# An antibody Fv against an ArsR-family regulator

A serine closes a helix, just before the chain turns into a loop, at the site considered here. It belongs to the target, an ArsR-family DNA-binding transcriptional regulator from the FCB group of bacteria.

Target: MCKASNMQNISIDTLFELSEFFKFFGDTTRIRVIHLLLSGEMSVSAIAEKLNLEQSVVSHQLRILRTANLVKPTRDGRKIYYALDDEHIGEIFNTGLAHILHKKKA

Starting design: VH: QVQLVQSGAEVKKPGASVKVSCKAFGYTFTDHSIHWVRQAPGQGLEWVGWINLSTGKTNYAQKFQGRVTMTRDTSISTAYMELSRLRSDDTAVYYCARGGSSSFPLSIWGQGTMVTVSS VL: DIQMTQSPSSVSASVGDRVTIACRASESIFWFLNWYQQRPGKAPQLLIYASDILYSGVPSRFSGSGSGTDFTLTINSLQPEDFATYYCQQHSDRSLTFGGGTKLEIK

Here is the predicted structure of the unmutated complex.
């Protein structure tokens, strides 16, 4: 057994789950949806309009993101809105973007 | 009901410190961040900083760096802002607002806490 | 920091008027622009997010537009409860920046 980290004892199963979690960020269309949802919750039609994508493409990506617990639906009457599941998702996106942008300036 | 309730008004002398509390109701406290925004009498809104309520990570506006400390107590769903070395131009209403650590709109606001700094 | 310039600083208008308020960013902020309404003696309230999406419960007489650097808030058929101060706010970077505000007063 490896030494426990200075933060906490993290199992190999948890690290596997983390690995699978990051794979959901590895699609350009899915990343564009995440980026837009940093602005707040939106319906499928609003997302499709702002990204200039077909609603079926957006619905498909939201289903994938929902299954991965990256977004959550909220019902307001007959309309369904999607938001990022919690602020951690936005933090991960923004940290990755900041890293990429820093490297370009260098 | 989703709401933020702040501590009461404070009167302080220059050089003192003030600590304002902000208690959250009706949602999972650690799923969001708290921003602090102030407004001097007759003036506009000025962002002070934010705290990630899950990790405790903070980001302060450069103007307040070194004088502001934001903390939280997750056991009582309460965020705090402490401002030290007070000056008369720190006289303002201080708001807490729920948002995200990077980009989310400030959708829920506390009622505000008036802090008056006078000799 | 991204600078937000809001104009006009104040405007006098009558009930039923159409009012337009402008907000300009010093660099592109895409759609990361919110509008807030602050009635006298009250906390600000979110009005519009993502430049043009009305927050829940906001009347349809409010509308937002713009992307990039130039944004507007429009109030069609002004009502007595709309006399307030309006702020734009960017959140494209890690330092949130508010515009200076536009005070809407009854003529």
């Amino acid at each position: 057994m490896c030494k426990a980290s200075n933060m906490q004892n993290i199992s190999i199963d948890t690290l596997f789950e983390l690995s699978e979690f990051f794979k959901f960020f590895g699609d350009t269309t899915r990343i564009r949806v995440i980026h837009l949802l940093l602005s707040g919750e939106m319906s499928v039609s609003a997302i499709a309009e702002k990204l200039n994508l077909e609603q079926s493409v957006v619905s498909h990506q939201l289903r994938i993101l929902r299954t991965a617990n990256l977004v959550k639906p909220t019902r307001d009457g007959r309309k369904i809105y999607y938001a990022l599941d919690d602020e951690h998702i936005g933090e991960i996106f923004n940290t990755g973007l900041a890293h990429i942008l820093h490297k370009k300036k260098a | 009901q989703v709401q933020l309730v702040q501590s009461g008004a404070e009167v302080k002398k220059p050089g003192a410190s003030v600590k304002v509390s902000c208690k959250a109701f009706g949602y999972t406290f650690t799923d969001h961040s708290i921003h602090w925004v102030r407004q001097a009498p007759g003036q506009g809104l000025e962002w002070v900083g934010w705290i990630n309520l899950s990790t405790g990570k903070t980001n302060y506006a450069q103007k307040f760096q070194g004088r502001v400390t934001m903390t939280r107590d997750t056991s009582i769903s309460t965020a705090y802002m402490e401002l030290s070395r007070l000056r008369s131009d720190d006289t303002a209403v201080y708001y807490c607002a729920r948002g995200g650590s990077s980009s989310f709109p400030l959708s829920i606001w506390g009622q505000g806490t008036m802090v008056t700094v006078s000799s | 920091d991204i600078q937000m310039t809001q104009s006009p600083s104040s405007v006098s208008a009558s009930v039923g008027d159409r009012v337009t308020i402008a907000c300009r960013a010093s660099e592109s902020i895409f759609w990361f622009l919110n509008w807030y309404q602050q009635r006298p003696g009250k906390a600000p309230q979110l009005l519009i997010y993502a430049s043009d999406i009305l927050y829940s419960g906001v009347p349809s007489r409010f509308s937002g537009s713009g992307s990039g650097t130039d944004f507007t808030l429009t109030i069609n058929s002004l009502q007595p409860e709309d006399f307030a101060t309006y702020y734009c706010q960017q959140h494209s970077d890690r330092s949130l920046t508010f515009g200076g505000g536009t005070k809407l007063e009854i003529k």

Every structure and binding effect described here is computed rather than measured. Binder residues are marked HC (heavy chain) or LC (light chain) and numbered sequentially along each chain, not by an antibody scheme.

## Trial 1

Q: The starting design has no reliable pose on the target. Is a variant with HC aspartate 31 to histidine and HC serine 102 to tyrosine predicted to bind worse?

A: Yes, it is worse. Its placement is also uncertain, so contacts cannot explain the decline.

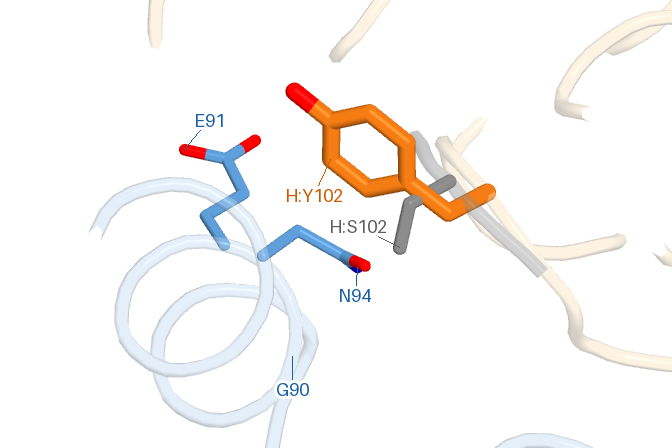
HC serine 102 to tyrosine, with the old side chain gray, the new one orange, and target Gly90, Glu91 and Asn94 blue. These views use one predicted model apiece and draw its polar contacts as dashes; some don't hold up in repeat predictions, and the text doesn't count them.

## Trial 2

Q: Would HC leucine 53 to asparagine and LC aspartate 52 to tryptophan be a step backward from the start?

A: Yes, predicted binding worsens. Again there is no dependable pose to interpret.

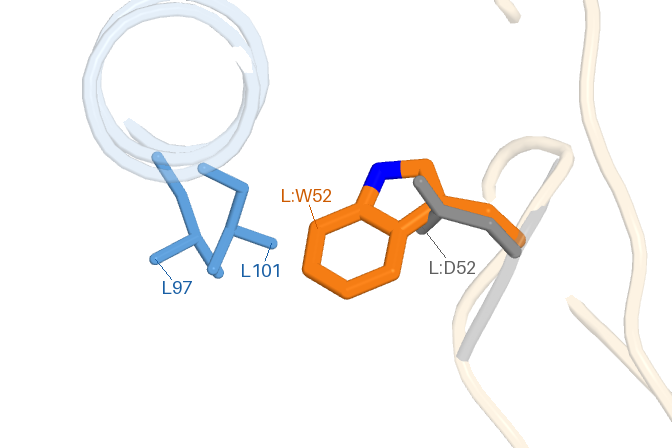
LC aspartate 52 to tryptophan near target Leu97 and Leu101, with the old binder laid onto the new pose.

## Trial 3

Q: If we introduce HC phenylalanine 104 to tyrosine and LC tyrosine 49 to leucine, should we expect improvement?

A: No, expect a decline. The binding geometry stays unresolved, and the start remains the best design so far.

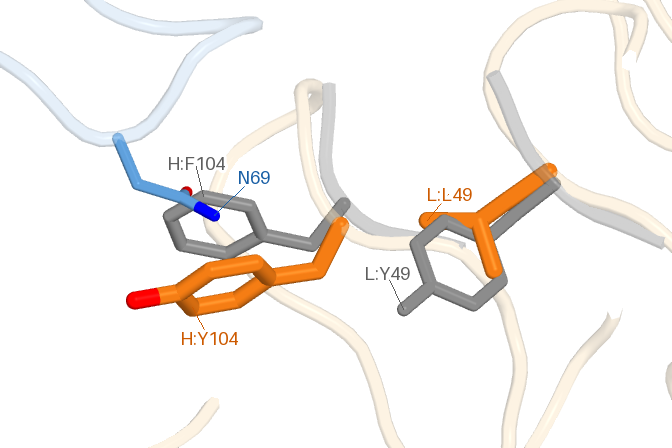
HC phenylalanine 104 to tyrosine and LC tyrosine 49 to leucine with target Asn69, the old binder overlaid on the new pose.

## Trial 4

Q: Is a variant with LC tryptophan 31 to tyrosine, in CDR-L1, and LC aspartate 93 to leucine, in CDR-L3, predicted to bind worse than the start?

A: No, it is far better, and both mutations are carried forward. A definite pose emerges, with LC Tyr31 against target Lys50 and LC Leu93 against target Asn94 and Ala98. Leucine is probably easier to bury on that helix than a carboxylate, although either mutation could drive the gain.

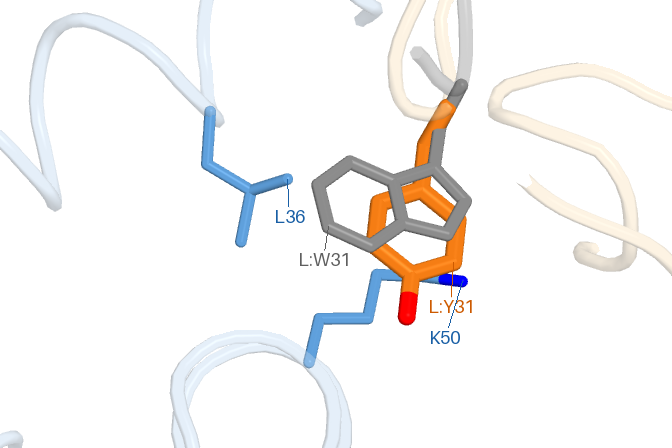
LC tryptophan 31 to tyrosine beside target Leu36 and Lys50.

## Trial 5

Q: HC Lys57 has no consistent target contact, while HC Ser102 rests on target Gly90. Would HC lysine 57 to tyrosine and HC serine 102 to valine be a step backward?

A: No, the prediction is more like standing still, and neither is kept. Neither new residue holds a target contact, and HC Ser101 loses a hydrogen bond to target Glu87. The lost contacts apparently matter little in this design.

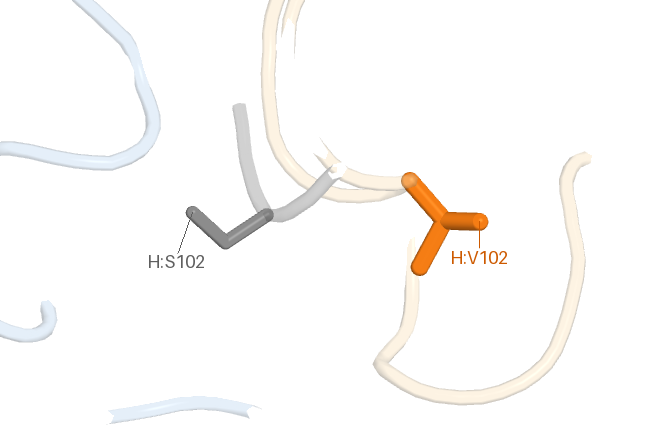
HC serine 102 to valine, the old binder overlaid on the new pose, with no target residue close enough to draw.

## Trial 6

Q: HC Trp50 grazes target Glu91, and the backbone of LC Ala50 hydrogen-bonds to target Lys50. Should we expect improvement from HC tryptophan 50 to arginine and LC alanine 50 to aspartate?

A: No, expect a steep decline. The binder can no longer be placed reliably. Burying either new charge could be costly, but there are no contacts to confirm this.

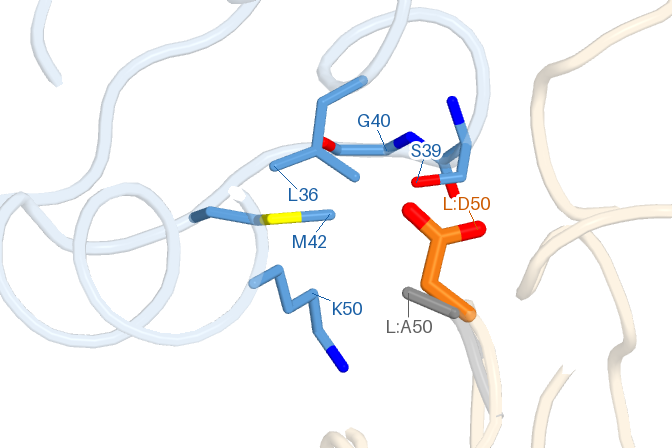
LC alanine 50 to aspartate, laid onto the earlier pose, near target Leu36, Ser39, Gly40, Met42 and Lys50.

## Trial 7

Q: LC Phe30 lies against target His35 and Leu36. The framework residue LC Tyr49 covers target Gly40 and Glu41, hydrogen-bonding to the latter's backbone. Is predicted binding worse with LC phenylalanine 30 to serine and LC tyrosine 49 to arginine?

A: Yes, it is worse. LC Arg49 bonds to the backbone of target Ser39 and Glu41, and LC Phe32 picks up target Leu36, but LC Ser30 has no steady contact and LC His91 leaves target Ser39. The new interactions probably fail to repay the lost aromatic packing.

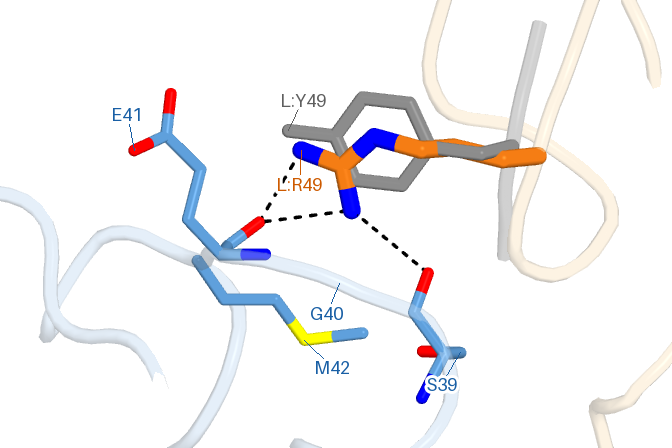
LC tyrosine 49 to arginine beside target Ser39, Gly40, Glu41 and Met42.

## Trial 8

Q: In CDR-H3, HC Ser101 hydrogen-bonds to target Glu87 and touches Glu91, while HC Pro105 rests on target Ser39. Would HC serine 101 to arginine and HC proline 105 to asparagine be a step backward?

A: No, it is a large predicted step forward, and both mutations join the best design so far. HC Asn105 hydrogen-bonds to the backbone of target Ser39, using a polar capacity that proline's ring lacks. HC Arg101 lies against target Asp85, though near the like charge of target Lys72.

Elsewhere, target Glu91 gains packing from HC Trp50 and a salt bridge from HC Lys57, while losing its hydrogen bond with HC Asn52. HC Ser102 shifts its packing from target Gly90 to Leu84, and LC Leu93 leaves target Asn94. The gain may reflect this wider resettling, and neither mutation can be credited alone.

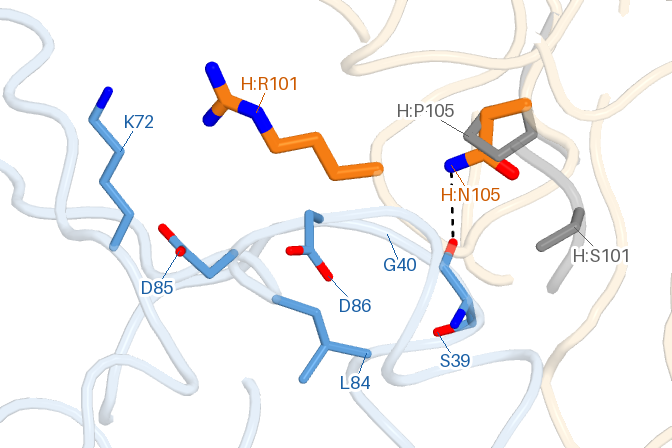
HC serine 101 to arginine and HC proline 105 to asparagine near target Ser39, Lys72 and Asp85, the old binder overlaid on the new pose.

## Trial 9

Q: LC Asp52 forms a salt bridge with target Lys50. LC Arg94 bridges target Glu87 and Glu91 while touching Gly90 and Asn94. If we introduce LC aspartate 52 to threonine and LC arginine 94 to tyrosine, should we expect improvement?

A: No, expect a decline. LC Thr52 hydrogen-bonds to target Lys50, LC Tyr94 retains only target Gly90, and HC Trp50 slips off target Glu91. Neutral side chains seem poorer partners for these charged patches.

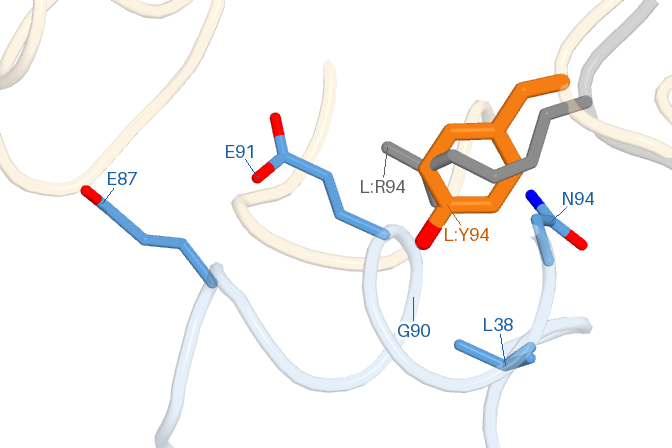
LC arginine 94 to tyrosine near target Glu87, Gly90, Glu91 and Asn94.

## Trial 10

Q: LC Tyr31 contacts target Leu36 and Lys50, and LC Arg94 pairs with the target glutamates. Is a variant with LC tyrosine 31 to tryptophan and LC arginine 94 to aspartate predicted to bind worse?

A: Yes, it is worse. LC Trp31 additionally reaches target His35 and Leu51, but LC Phe30 loses target Leu36. LC Asp94 hydrogen-bonds to target Asn94 and makes no salt bridges. A negative charge beside an acidic helix is a plausible cause, though the tryptophan's share is unknown.

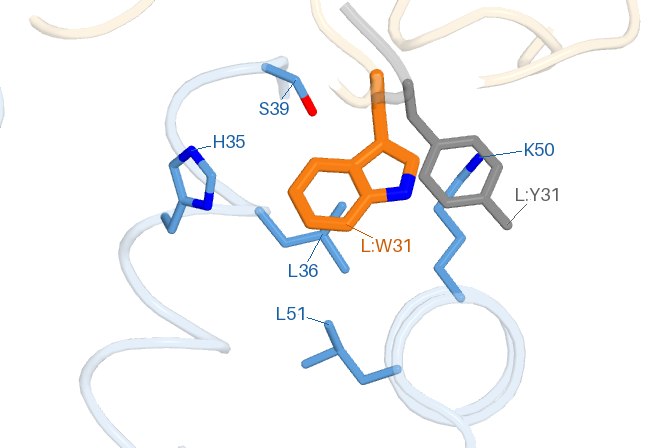
LC tyrosine 31 to tryptophan among target His35, Leu36, Ser39, Lys50 and Leu51.

## Trial 11

Q: HC Ser102 touches target Leu84 and hydrogen-bonds to the target backbone at Asp86, Glu87 and Gly90. HC Asn105 bonds to it at Ser39. Would HC serine 102 to tyrosine and HC asparagine 105 to serine be a step backward?

A: Yes, predicted binding worsens sharply, and no trustworthy pose remains. Tyrosine may be too bulky to reproduce those backbone bonds, and serine may be too short to replace asparagine.

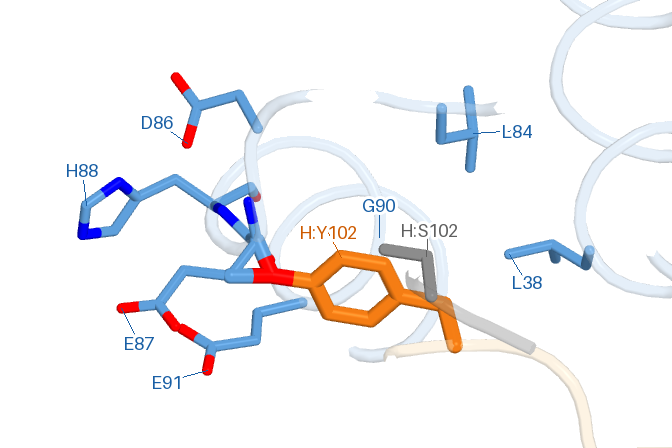
HC serine 102 to tyrosine near target Leu84, Asp86, Glu87 and Gly90.

## Trial 12

Q: HC Ser102 holds the target backbone, and LC His91 leans on target Ser39. Should we expect improvement from HC serine 102 to leucine and LC histidine 91 to valine?

A: No, expect a large decline, with the pose becoming uncertain. Leucine's side chain cannot hydrogen-bond, and valine may leave a gap at the target serine. Either could be responsible.

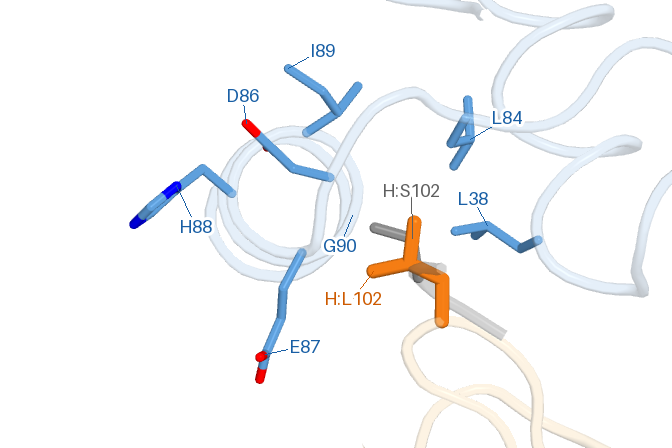
HC serine 102 to leucine near target Leu84, Asp86, Glu87, Ile89 and Gly90.

## Trial 13

Q: LC Tyr49 covers target Gly40 and Glu41, and LC Leu93 now meets target Leu97. Is predicted binding worse with LC tyrosine 49 to lysine and LC leucine 93 to histidine?

A: Yes, it is far worse, and the binder has no settled position. A flexible lysine probably replaces a flat ring poorly, while histidine offers the target leucine a more polar partner.

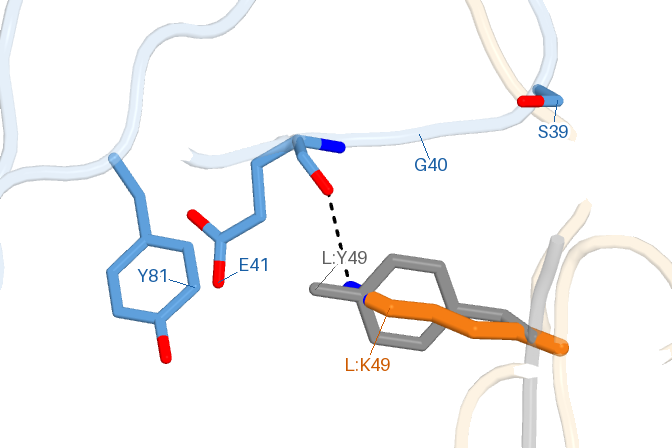
LC tyrosine 49 to lysine near target Ser39, Gly40, Glu41 and Tyr81.

## Trial 14

Q: In CDR-L3, LC His91 touches target Ser39, and LC Arg94 bridges target Glu87 and Glu91. Would LC histidine 91 to tyrosine and LC arginine 94 to tyrosine be a step backward?

A: Yes, a large one in predicted binding. LC Tyr91 meets target Leu38, LC Tyr94 meets target Asn94, and HC Ser54 gains a hydrogen bond to target Glu87. However, the arginine's salt bridges vanish, and LC Phe30 and LC Tyr31 leave target Leu36. Disturbed packing likely compounds the loss of charge pairing.

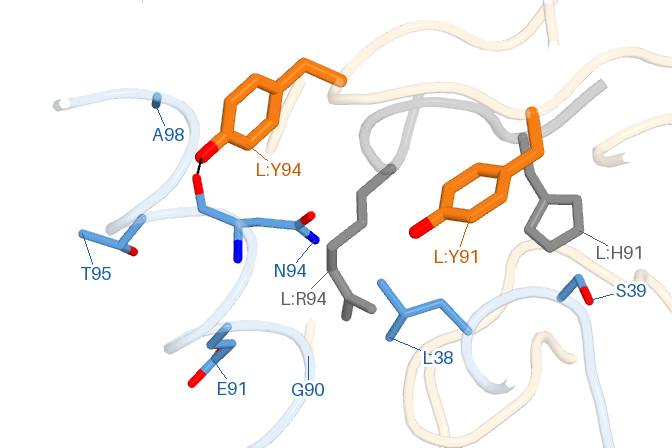
LC histidine 91 to tyrosine and LC arginine 94 to tyrosine near target Leu38, Ser39, Glu91 and Asn94.

## Trial 15

Q: HC Asn52 only brushes target Glu87 and Glu91, while HC Ser102 bonds to the target backbone. If we introduce HC asparagine 52 to tyrosine and HC serine 102 to glutamine, should we expect improvement?

A: No, expect no meaningful change, and neither is kept. HC Tyr52 remains marginal. HC Gln102 preserves the backbone bonds and adds packing on target Ile89, suggesting that a flexible amide can stand in for the hydroxyl. Target Glu91 gains packing from HC Lys57 but loses HC Trp50 and its salt bridge with LC Arg94, so gains and losses may cancel.

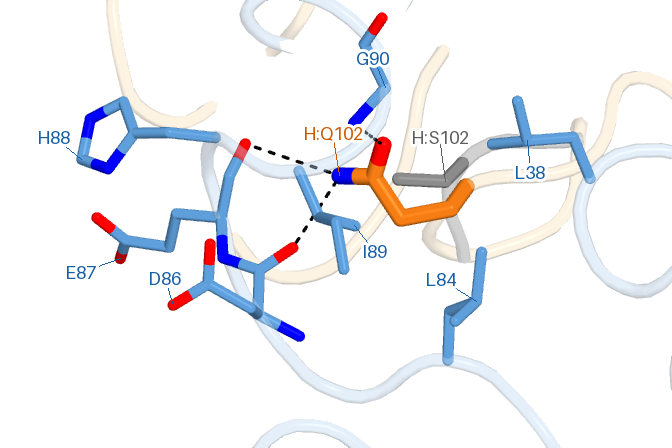
HC serine 102 to glutamine near target Leu84, Asp86, Glu87, Ile89 and Gly90.

## Trial 16

Q: LC Ile53 sits against target Met42, and LC Arg94 pairs with the target glutamates. Is a variant with LC isoleucine 53 to phenylalanine and LC arginine 94 to lysine predicted to bind worse?

A: Yes, it is far worse. LC Phe53 spreads over target Met42, Ala46 and Lys50, but LC Ala50 loses its backbone bond to that lysine. LC Lys94 touches target Asn94 without forming salt bridges. Charge alone may not replace arginine's broad guanidinium group, and the new ring may disturb the target lysine.

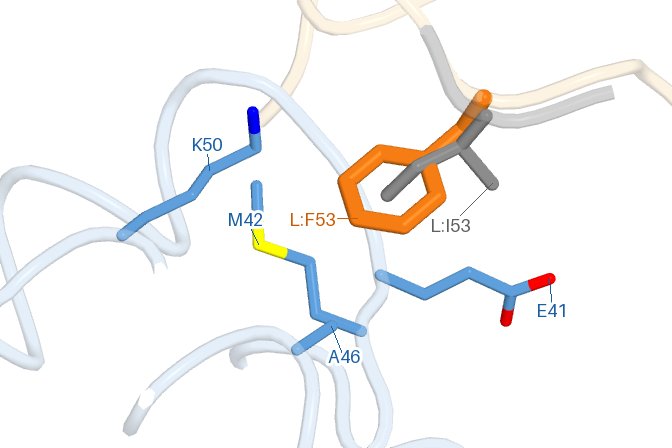
LC isoleucine 53 to phenylalanine beside target Glu41, Met42, Ala46 and Lys50.

## Trial 17

Q: HC His32 skims target Glu87, and HC Asn105 bonds to the backbone of target Ser39. Would HC histidine 32 to alanine and HC asparagine 105 to aspartate be a step backward?

A: Yes, predicted binding worsens greatly. HC Ala32 still skims target Glu87, but HC Asp105 makes no lasting contact, and HC Trp50 and HC Lys57 lose their interactions with target Glu91. A likely reason is that aspartate, although similar in shape, lacks the amide that can donate a hydrogen bond to a backbone carbonyl.

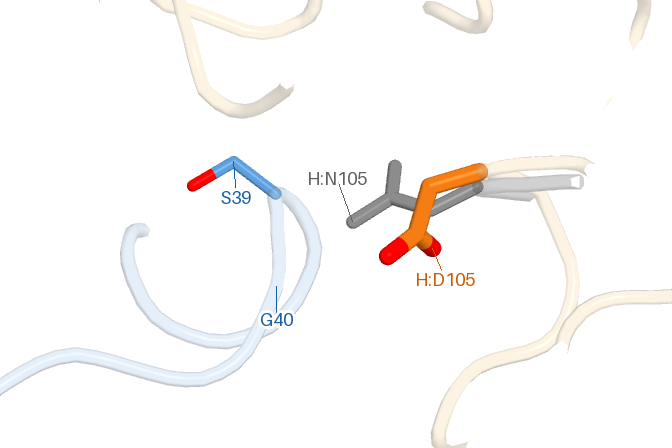
HC asparagine 105 to aspartate beside target Ser39 and Gly40.

## Trial 18

Q: In CDR-L2, LC Ala50 and LC Asp52 hold target Lys50 through a backbone hydrogen bond and a salt bridge, respectively. Should we expect improvement from LC alanine 50 to serine and LC aspartate 52 to glutamate?

A: No, expect a large decline. LC Ser50 hydrogen-bonds to target Ser39 and Gly40 instead of Lys50, and LC Glu52 keeps the salt bridge. These local contacts do not explain so large a drop. HC Trp50 and HC Lys57 lose their hold on target Glu91, so the binder may shift as a whole.

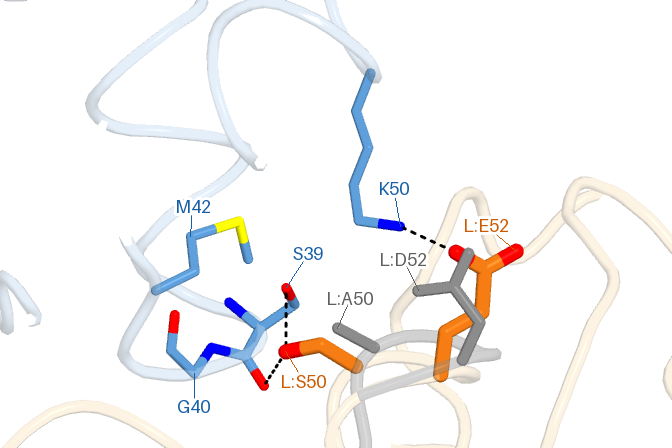
LC alanine 50 to serine and LC aspartate 52 to glutamate near target Ser39, Gly40, Met42 and Lys50.

## What this target wants

The overall best design comes from trial 8. It carries LC tryptophan 31 to tyrosine, LC aspartate 93 to leucine, HC serine 101 to arginine and HC proline 105 to asparagine. Its interface is modelled with confidence, and it is predicted to bind far better than the start.

Final design: VH: QVQLVQSGAEVKKPGASVKVSCKAFGYTFTDHSIHWVRQAPGQGLEWVGWINLSTGKTNYAQKFQGRVTMTRDTSISTAYMELSRLRSDDTAVYYCARGGRSSFNLSIWGQGTMVTVSS VL: DIQMTQSPSSVSASVGDRVTIACRASESIFYFLNWYQQRPGKAPQLLIYASDILYSGVPSRFSGSGSGTDFTLTINSLQPEDFATYYCQQHSLRSLTFGGGTKLEIK

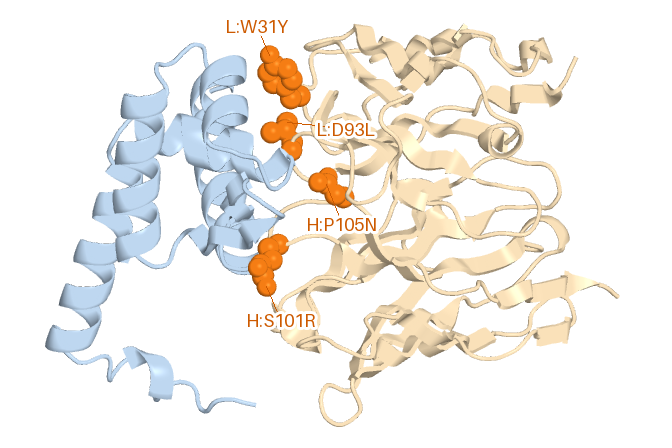
The final complex, with the target pale blue, the binder pale orange and side chains that differ from the start as orange spheres.

Because mutations come in pairs, preferences at single positions are inferences. Around the target helix ending at Ser39 and the loop beyond it, the predictions favor rings: LC Phe30, Tyr31, Phe32, Tyr49 and His91. They also favor aliphatic partners for hydrophobic residues, with LC Ile53 on target Met42 and LC Leu93 on target Leu97.

At exposed target backbone, they favor neutral hydrogen-bonding side chains: asparagine at HC 105, and serine or glutamine at HC 102. At charged patches, they favor LC Arg94 facing target Glu87 and Glu91, HC Lys57 and Trp50 at target Glu91, HC Arg101 beside target Asp85, and LC Asp52 with a small LC Ala50 at target Lys50.

The predictions argue against replacing LC Arg94, even with lysine, removing the ring at LC 49, placing leucine or tyrosine at HC 102, or making HC 105 acidic. They favor preserving the contacts around target Lys50 and Glu91 over adding local contacts that unsettle them.